Student: The site on this phage ssDNA-binding protein, from Lauvirus lau218, features a tryptophan in a loop.

The target is: MKNNNKKIEAFLTPTGTAMWASIIEPNKKFNADGVYMIDIQFDLETIDVVKKMLEKQRDDFLEVCLEDGTIKGAKANKVVVADVLRETEDKDGNLTGGVYIKAKQYTKTWDGKPQKVTIVDASGRVLQNFKKLVGNGSQVRAKLYPKPYYMASTNTVGISLRINAVQIIDLIEFSSNGQGSDFEAVEGGFTDNNDNIMANFGNVADEVKEPAMVADANF

The starting nanobody is: QVQLVETGGGLVQAGGSLRLSCAASGNFSSLKIMGWFRQAPGKQRELVAAISSDGKAYYADSVKGRFTISRDNTKGSVYLQMNSLKPEDTAVYYCAADDDEGSSDDYNYWGRGTQVTVSS

Predicted complex (target, then binder):
Amino acid sequence: MKNNNKKIEAFLTPTGTAMWASIIEPNKKFNADGVYMIDIQFDLETIDVVKKMLEKQRDDFLEVCLEDGTIKGAKANKVVVADVLRETEDKDGNLTGGVYIKAKQYTKTWDGKPQKVTIVDASGRVLQNFKKLVGNGSQVRAKLYPKPYYMASTNTVGISLRINAVQIIDLIEFSSNGQGSDFEAVEGGFTDNNDNIMANFGNVADEVKEPAMVADANF
Amino acid sequence: QVQLVETGGGLVQAGGSLRLSCAASGNFSSLKIMGWFRQAPGKQRELVAAISSDGKAYYADSVKGRFTISRDNTKGSVYLQMNSLKPEDTAVYYCAADDDEGSSDDYNYWGRGTQVTVSS
Repeated sequence: MKNNNKKIEAFLTPTGTAMWASIIEPNKKFNADGVYMIDIQFDLETIDVVKKMLEKQRDDFLEVCLEDGTIKGAKANKVVVADVLRETEDKDGNLTGGVYIKAKQYTKTWDGKPQKVTIVDASGRVLQNFKKLVGNGSQVRAKLYPKPYYMASTNTVGISLRINAVQIIDLIEFSSNGQGSDFEAVEGGFTDNNDNIMANFGNVADEVKEPAMVADANF
Repeated sequence: QVQLVETGGGLVQAGGSLRLSCAASGNFSSLKIMGWFRQAPGKQRELVAAISSDGKAYYADSVKGRFTISRDNTKGSVYLQMNSLKPEDTAVYYCAADDDEGSSDDYNYWGRGTQVTVSS
């Protein structure tokens, strides 16, 4: 491909901690076709180069939108610039000093052909027919495509991340016979007063799993 | 780069019809894909229909046979004819466009959206 064609170039993340990964089977909670999803946590210093690269791509796209009139008039002074990373929180909402990215892959192309996330082992070999579910705490690297966007409904410029491949460095296997949100079974009468029934794909703290449409900021 | 403006939304009774229009302006000759997405409250945005610059169309299963997408490359316009509307079609409909035919539904440009409400 000649460099005269504008195309989105993939990048590799550093090694990070996978959370809420649905990269083997798509998450169908809010979409019948399902969406492959992963959060990847990092220390701030570990991801800083990627952060700056994504901010530059987002900001360059904003500048072009302003120059060519994609964003006009009074809206040009009020553009919302979406953050490229999210900050980790403990269960009380306090910042913990880490960051994470959210990345998605659709199960179909624009013309309806099926697609999947490519899984790669620690030696760099593509795994065919990999079926093990990736549990929270797994160490991974991801090959991601950044896609700058402008959303006129919210006057927002941002960047979304699409998953091409995930390299599994250390697997914590998600087991259907264990507690899916890592809740330990409680014996005796305490089990009767705990009505938190979570699916194996759910968060241990019930509502910590965030719906993808909370703010439509995923686009 | 491209500006997208949707028109044609509104309130309609079940079984009725609406036609959505989206006008692209700016450098729209480079657009490879144009399409319509929708988002109902509490749901993720979903593809409704897409059409390539050579006229190949794709439809979500939920709208096949009821909706028709068409495109006028000389005007940079895309249209969605919606027939036999159901209450489940109630959503904000977004026009979107992309300058690449990649394997993804992540588009560069998104319109403001137009509300479609189907009452029973």

How do they meet?

Tutor: With each chain numbered sequentially, not by an antibody scheme, that tryptophan is target W110, and the binder's CDR1 and CDR2 gather against it. CDR3 reaches target K147, while the binder's own W110, in the framework, pairs backbones with target Y150 and A152. These complexes are models, and every outcome is computed rather than measured.

Student: The first trial makes S104G and D106T in CDR3. What happens?

Tutor: Binder S104 only grazes the target, while D106 rests against target K147 and hydrogen-bonds to it through the backbone. The pair is predicted to impair binding. No reliable pose emerges, though losing an acid beside a lysine may contribute.

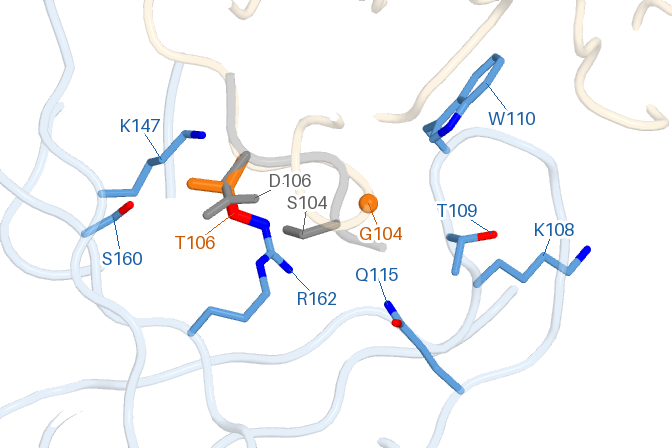
S104G and D106T near target K108, W110 and K147, with old side chains gray, new ones orange and target residues blue. The close-ups each come from a single predicted structure, whose polar contacts are dashed; some don't hold up in repeat predictions, and the text doesn't count them.

Student: What about D105T and Y109F, also in CDR3?

Tutor: Binder D105 touches target Y106 and bonds to the backbone of target W110; Y109 lies against target F61 and T70. The modelled interface deteriorates, leaving no dependable pose. Either the lost carboxylate or the lost tyrosine hydroxyl could matter.

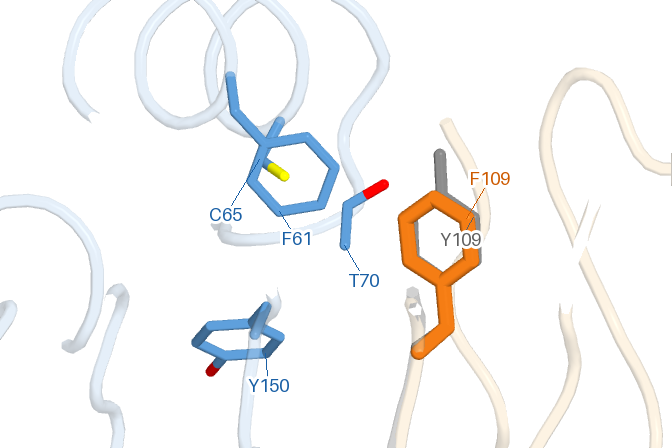
Y109F beside target F61, C65, T70 and Y150.

Student: And G102Y with D106Y?

Tutor: Binder G102, in CDR3, has no steady partner, and D106 meets target K147. By the model, this variant is less likely to bind. Its placement is uncertain, so crowding by the rings is only a guess.

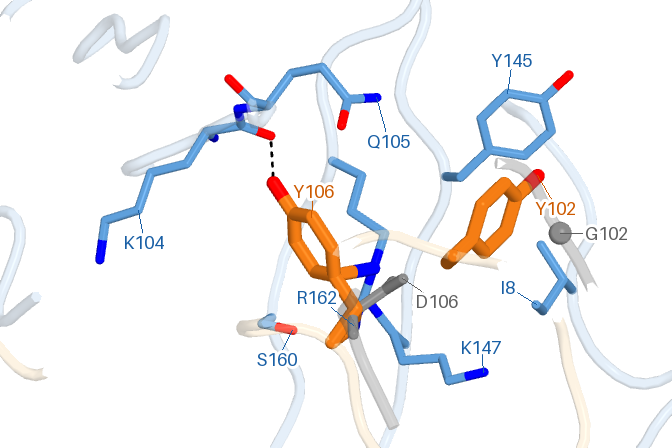
G102Y and D106Y near target I8, K147 and R162.

Student: How do D100E and E101Y fare?

Tutor: In CDR3, D100 makes no lasting contact and E101 just brushes target W110. The modelled interface improves, and this becomes the baseline. E100 forms salt bridges with target K7, K147 and R162, probably thanks to its longer reach, while Y101 lays its ring against target W110. Binder G102 now pairs backbones with that tryptophan, Y58 leaves it, and S103 gains target Q105 and Y106. Neither mutation can be credited alone.

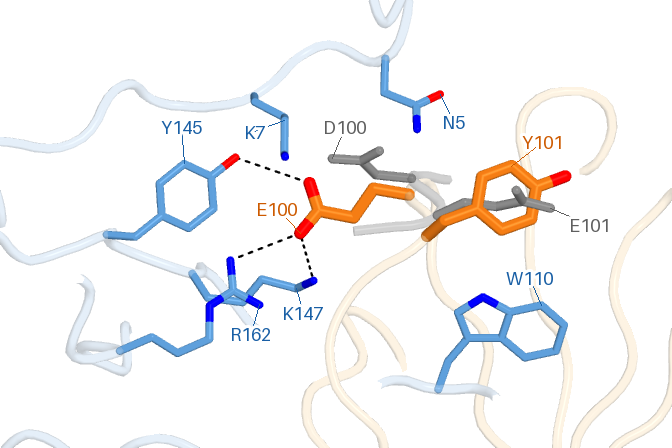
D100E and E101Y with target K7, W110, K147 and R162.

Student: What follows from E100W and G102L?

Tutor: Binder E100 holds those salt bridges, and G102 that backbone pairing. The mutations are predicted to impair binding severely. W100 settles against target K6, I8 and K147, and L102 against I8, but this packing apparently cannot replace the lost polar bonds.

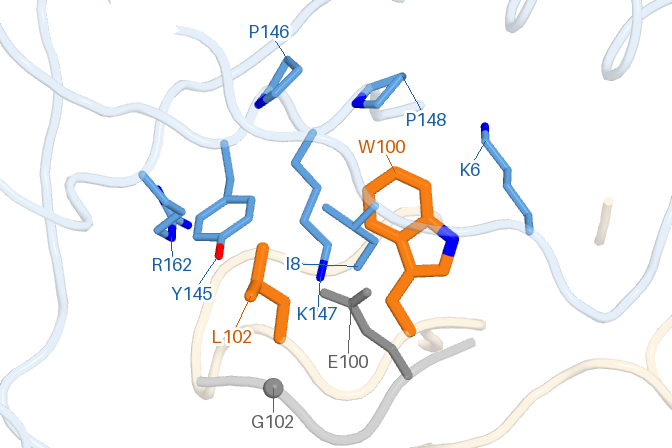
E100W and G102L near target K6, I8 and K147.

Student: What of Y58N and N108M?

Tutor: Y58, in CDR2, touches target D111 and G112. N108, in CDR3, bonds to the backbones of target P148 and Y150. The variant is more likely to bind, by the model, and both mutations carry forward. N58 hydrogen-bonds to the backbone of target W110. M108 keeps the Y150 pairing and nestles against target F61 and P148, a nonpolar patch that plausibly suits methionine. Binder E100 loses its bridge to target K147.

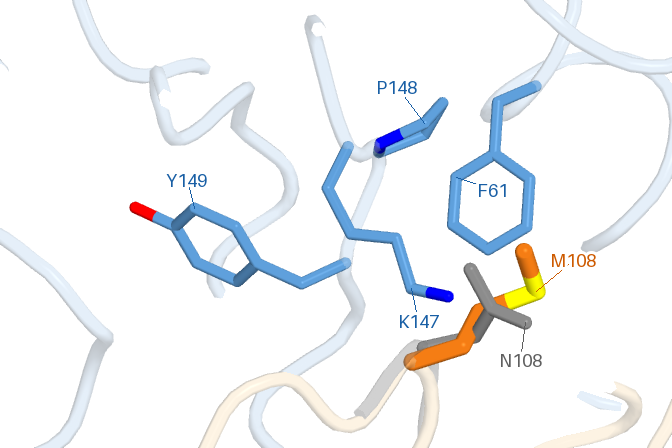
N108M among target F61, K147, P148 and Y149.

Student: Then S52Y with M108V?

Tutor: S52, in CDR2, sits against target W110, and M108 covers that nonpolar patch. The modelled interface deteriorates sharply, with no trustworthy pose. Tyrosine might crowd the tryptophan, or the short, branched valine might miss the patch.

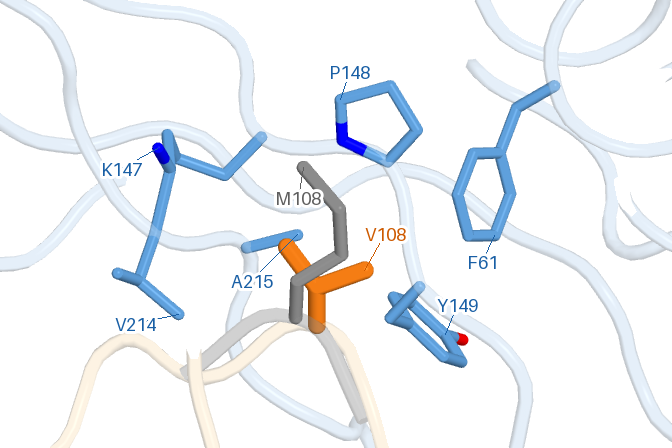
M108V near target F61, P148 and Y149.

Student: What do L31I and I33V do in CDR1?

Tutor: Binder L31 has no stable contact, while I33 leans on target W110. Predicted binding is essentially unchanged, so the baseline stays. I31 remains unengaged, V33 still meets the tryptophan, and E100 regains its bridge to target K147. These conservative swaps seem tolerated.

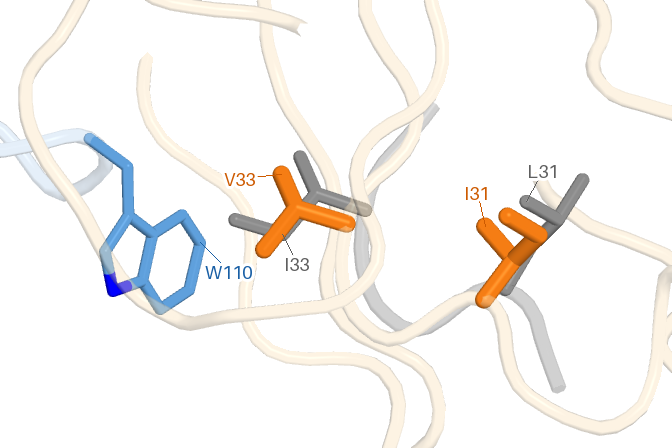
L31I and I33V with target W110.

Student: And Y101L with D105R?

Tutor: Binder Y101 touches target W110, and D105 touches target Y106. The model makes this variant less likely to bind. Both contacts survive, R105 adds target K108 and T109, and binder D61 bridges to K108. However, the binder shifts and S103 loses its hold on target Q105, Y106 and Q115, which may outweigh the gains.

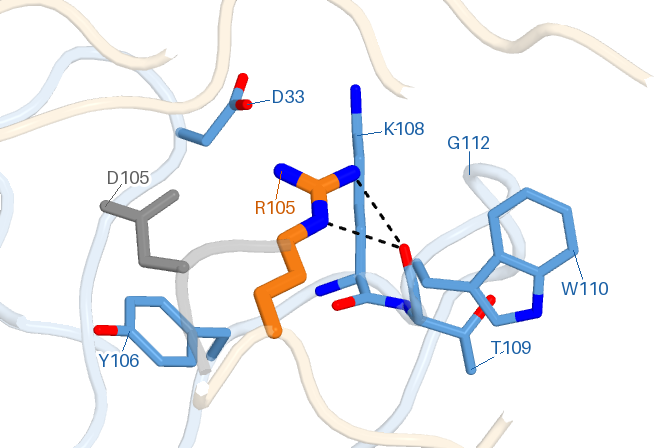
D105R beside target Y106, K108 and T109.

Student: How about S103Y and D106R?

Tutor: Binder S103 hydrogen-bonds to target Q105 and Q115, and D106 now has a salt bridge with target R162. Binding is predicted to be greatly impaired. No pose is convincing, but arginine beside target K147 and R162 would plausibly be repelled, and tyrosine may not fit the serine's place.

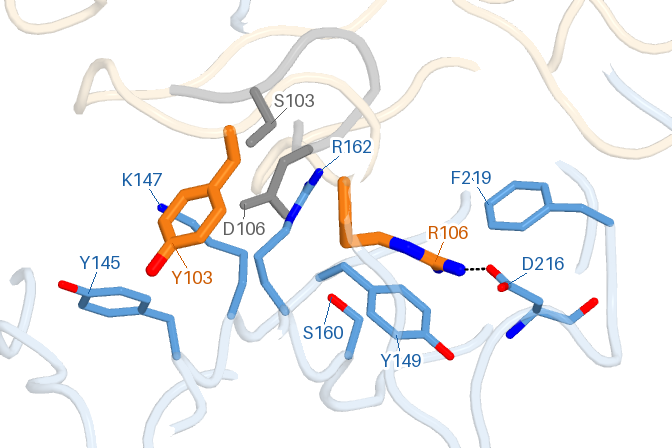
S103Y and D106R near target Y145, K147 and R162.

Student: What happens with I51G and S103I?

Tutor: I51, in CDR2, skims target W110, while S103 has those glutamine partners. The modelled interface deteriorates. G51 has no steady contact, and I103 merely grazes target I8 and R162. The binder moves, gaining contacts at target T70 but losing backbone pairing with target K108 and W110. The missing hydroxyl may be responsible, or glycine may loosen CDR2.

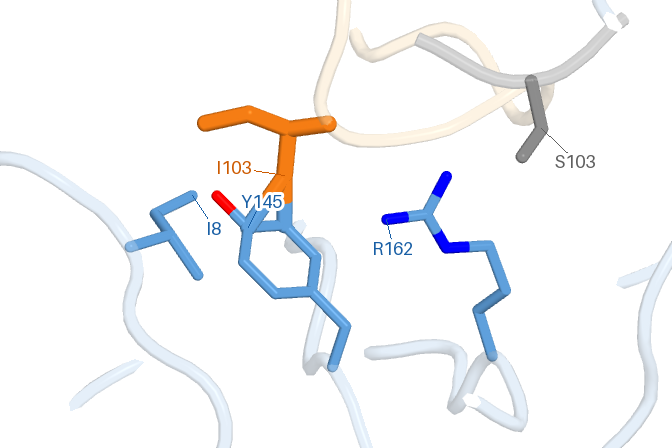
S103I near target I8, Y145 and R162, with the old binder laid onto the new pose.

Student: And D98R with D106Q?

Tutor: These CDR3 aspartates form salt bridges with target K147 and R162, respectively. The variant is far less likely to bind, by the model. Its contacts are unresolved, but removing acids and adding a positive charge probably suits this basic patch poorly.

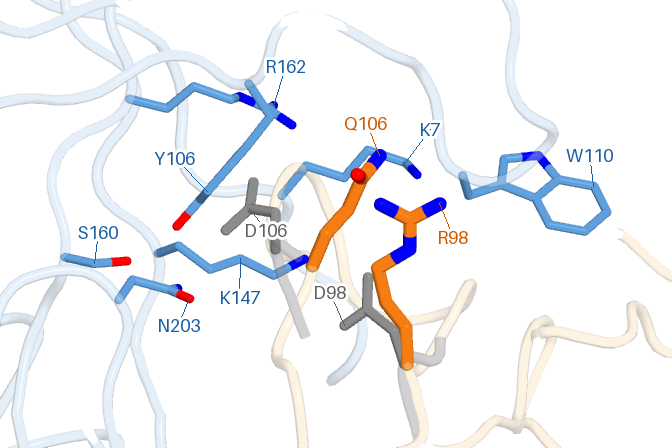
D98R and D106Q near target K147 and R162, with the variant laid onto the earlier design's pose.

Student: What comes of K56Y and Y101R?

Tutor: Both old residues touch target W110. K56, in CDR2, also bridges to target D111, though it lies near the like-charged target K113. The modelled interface deteriorates badly. Both replacements still reach the tryptophan, but the D111 bridge disappears, the binder repositions, and G102 loses its backbone pairing. Simply touching target W110 seems insufficient.

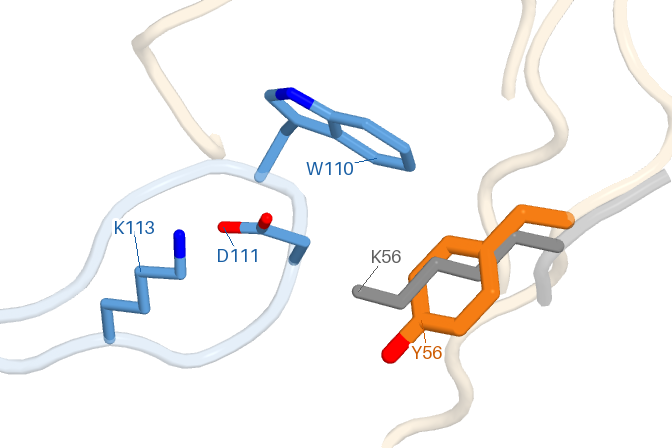
K56Y beside target W110, D111 and K113.

Student: What about S53D and D105G?

Tutor: S53, in CDR2, has no regular partner, and D105 rests on target Y106. The pair is predicted to improve binding and joins the baseline. D53 stays unengaged, while G105 bonds through its backbone to target Y106. Binder S104 adds a bond to the backbone of target K108, and E100 recovers its bridge to target K147. Glycine may help the loop settle, though D53 could also complement the site's positive charge.

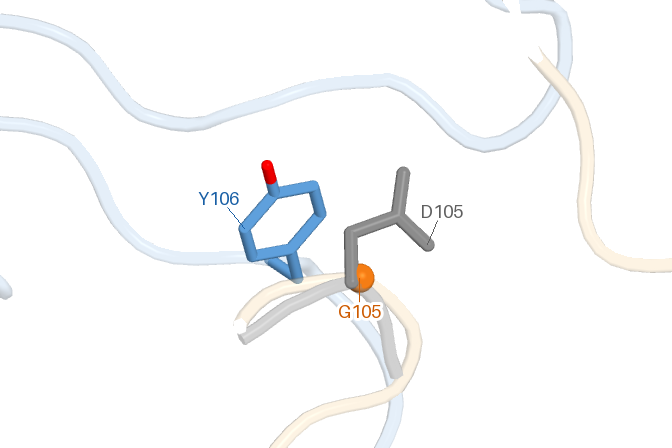
D105G beside target Y106.

Student: And I33V with A57T?

Tutor: Binder I33 touches target W110, and A57, in CDR2, has no persistent contact. The modelled interface improves, so both are kept. V33 retains the tryptophan and T57 gains no partner, so the contacts don't explain the result. Since I33V made little difference alongside L31I, A57T may matter, but it is never tested alone.

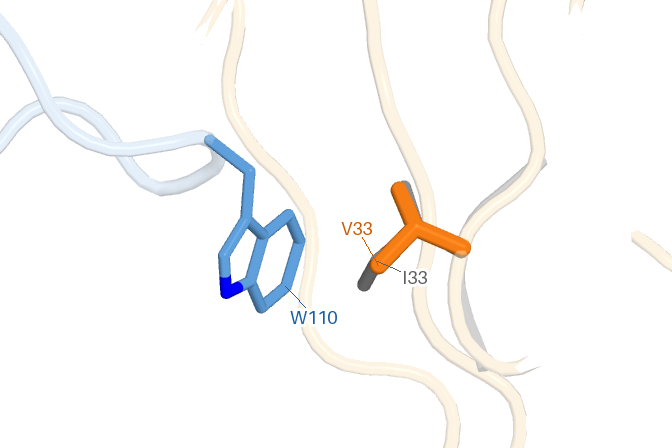
I33V beside target W110.

Student: Which design comes out best overall?

Tutor: The one carrying I33V, S53D, A57T, Y58N, D100E, E101Y, D105G and N108M. By the model, it is far more likely to bind than the start, and its interface is confidently predicted.

Its sequence is: QVQLVETGGGLVQAGGSLRLSCAASGNFSSLKVMGWFRQAPGKQRELVAAISDDGKTNYADSVKGRFTISRDNTKGSVYLQMNSLKPEDTAVYYCAADDEYGSSGDYMYWGRGTQVTVSS

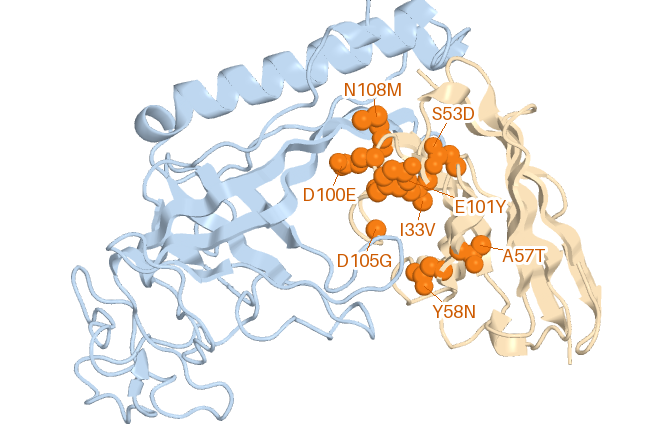
The final complex, with the target pale blue, the binder pale orange and side chains that differ from the start as orange spheres.

Student: So what does this target want from a binder?

Tutor: The predictions favor surrounding target W110 with compact side chains at binder positions 33, 50 and 52 and an aromatic ring at 101, while K56 and N58 make polar bonds to the same loop. They favor acids at binder 98, 100 and 106, facing target K147 and R162, with glutamate's reach at 100.

Small residues at binder 102 to 105 appear to suit hydrogen bonding along the target loop, including S103 with target Q105 and Q115. A flexible nonpolar side chain at binder 108 covers target F61 and P148, beside the backbone pairing with target Y150.

The predictions disfavor bulk at binder 102 or 103, arginine in place of the CDR3 acids, and trading salt bridges for packing. Because the mutations come in pairs, each single-position preference remains an inference.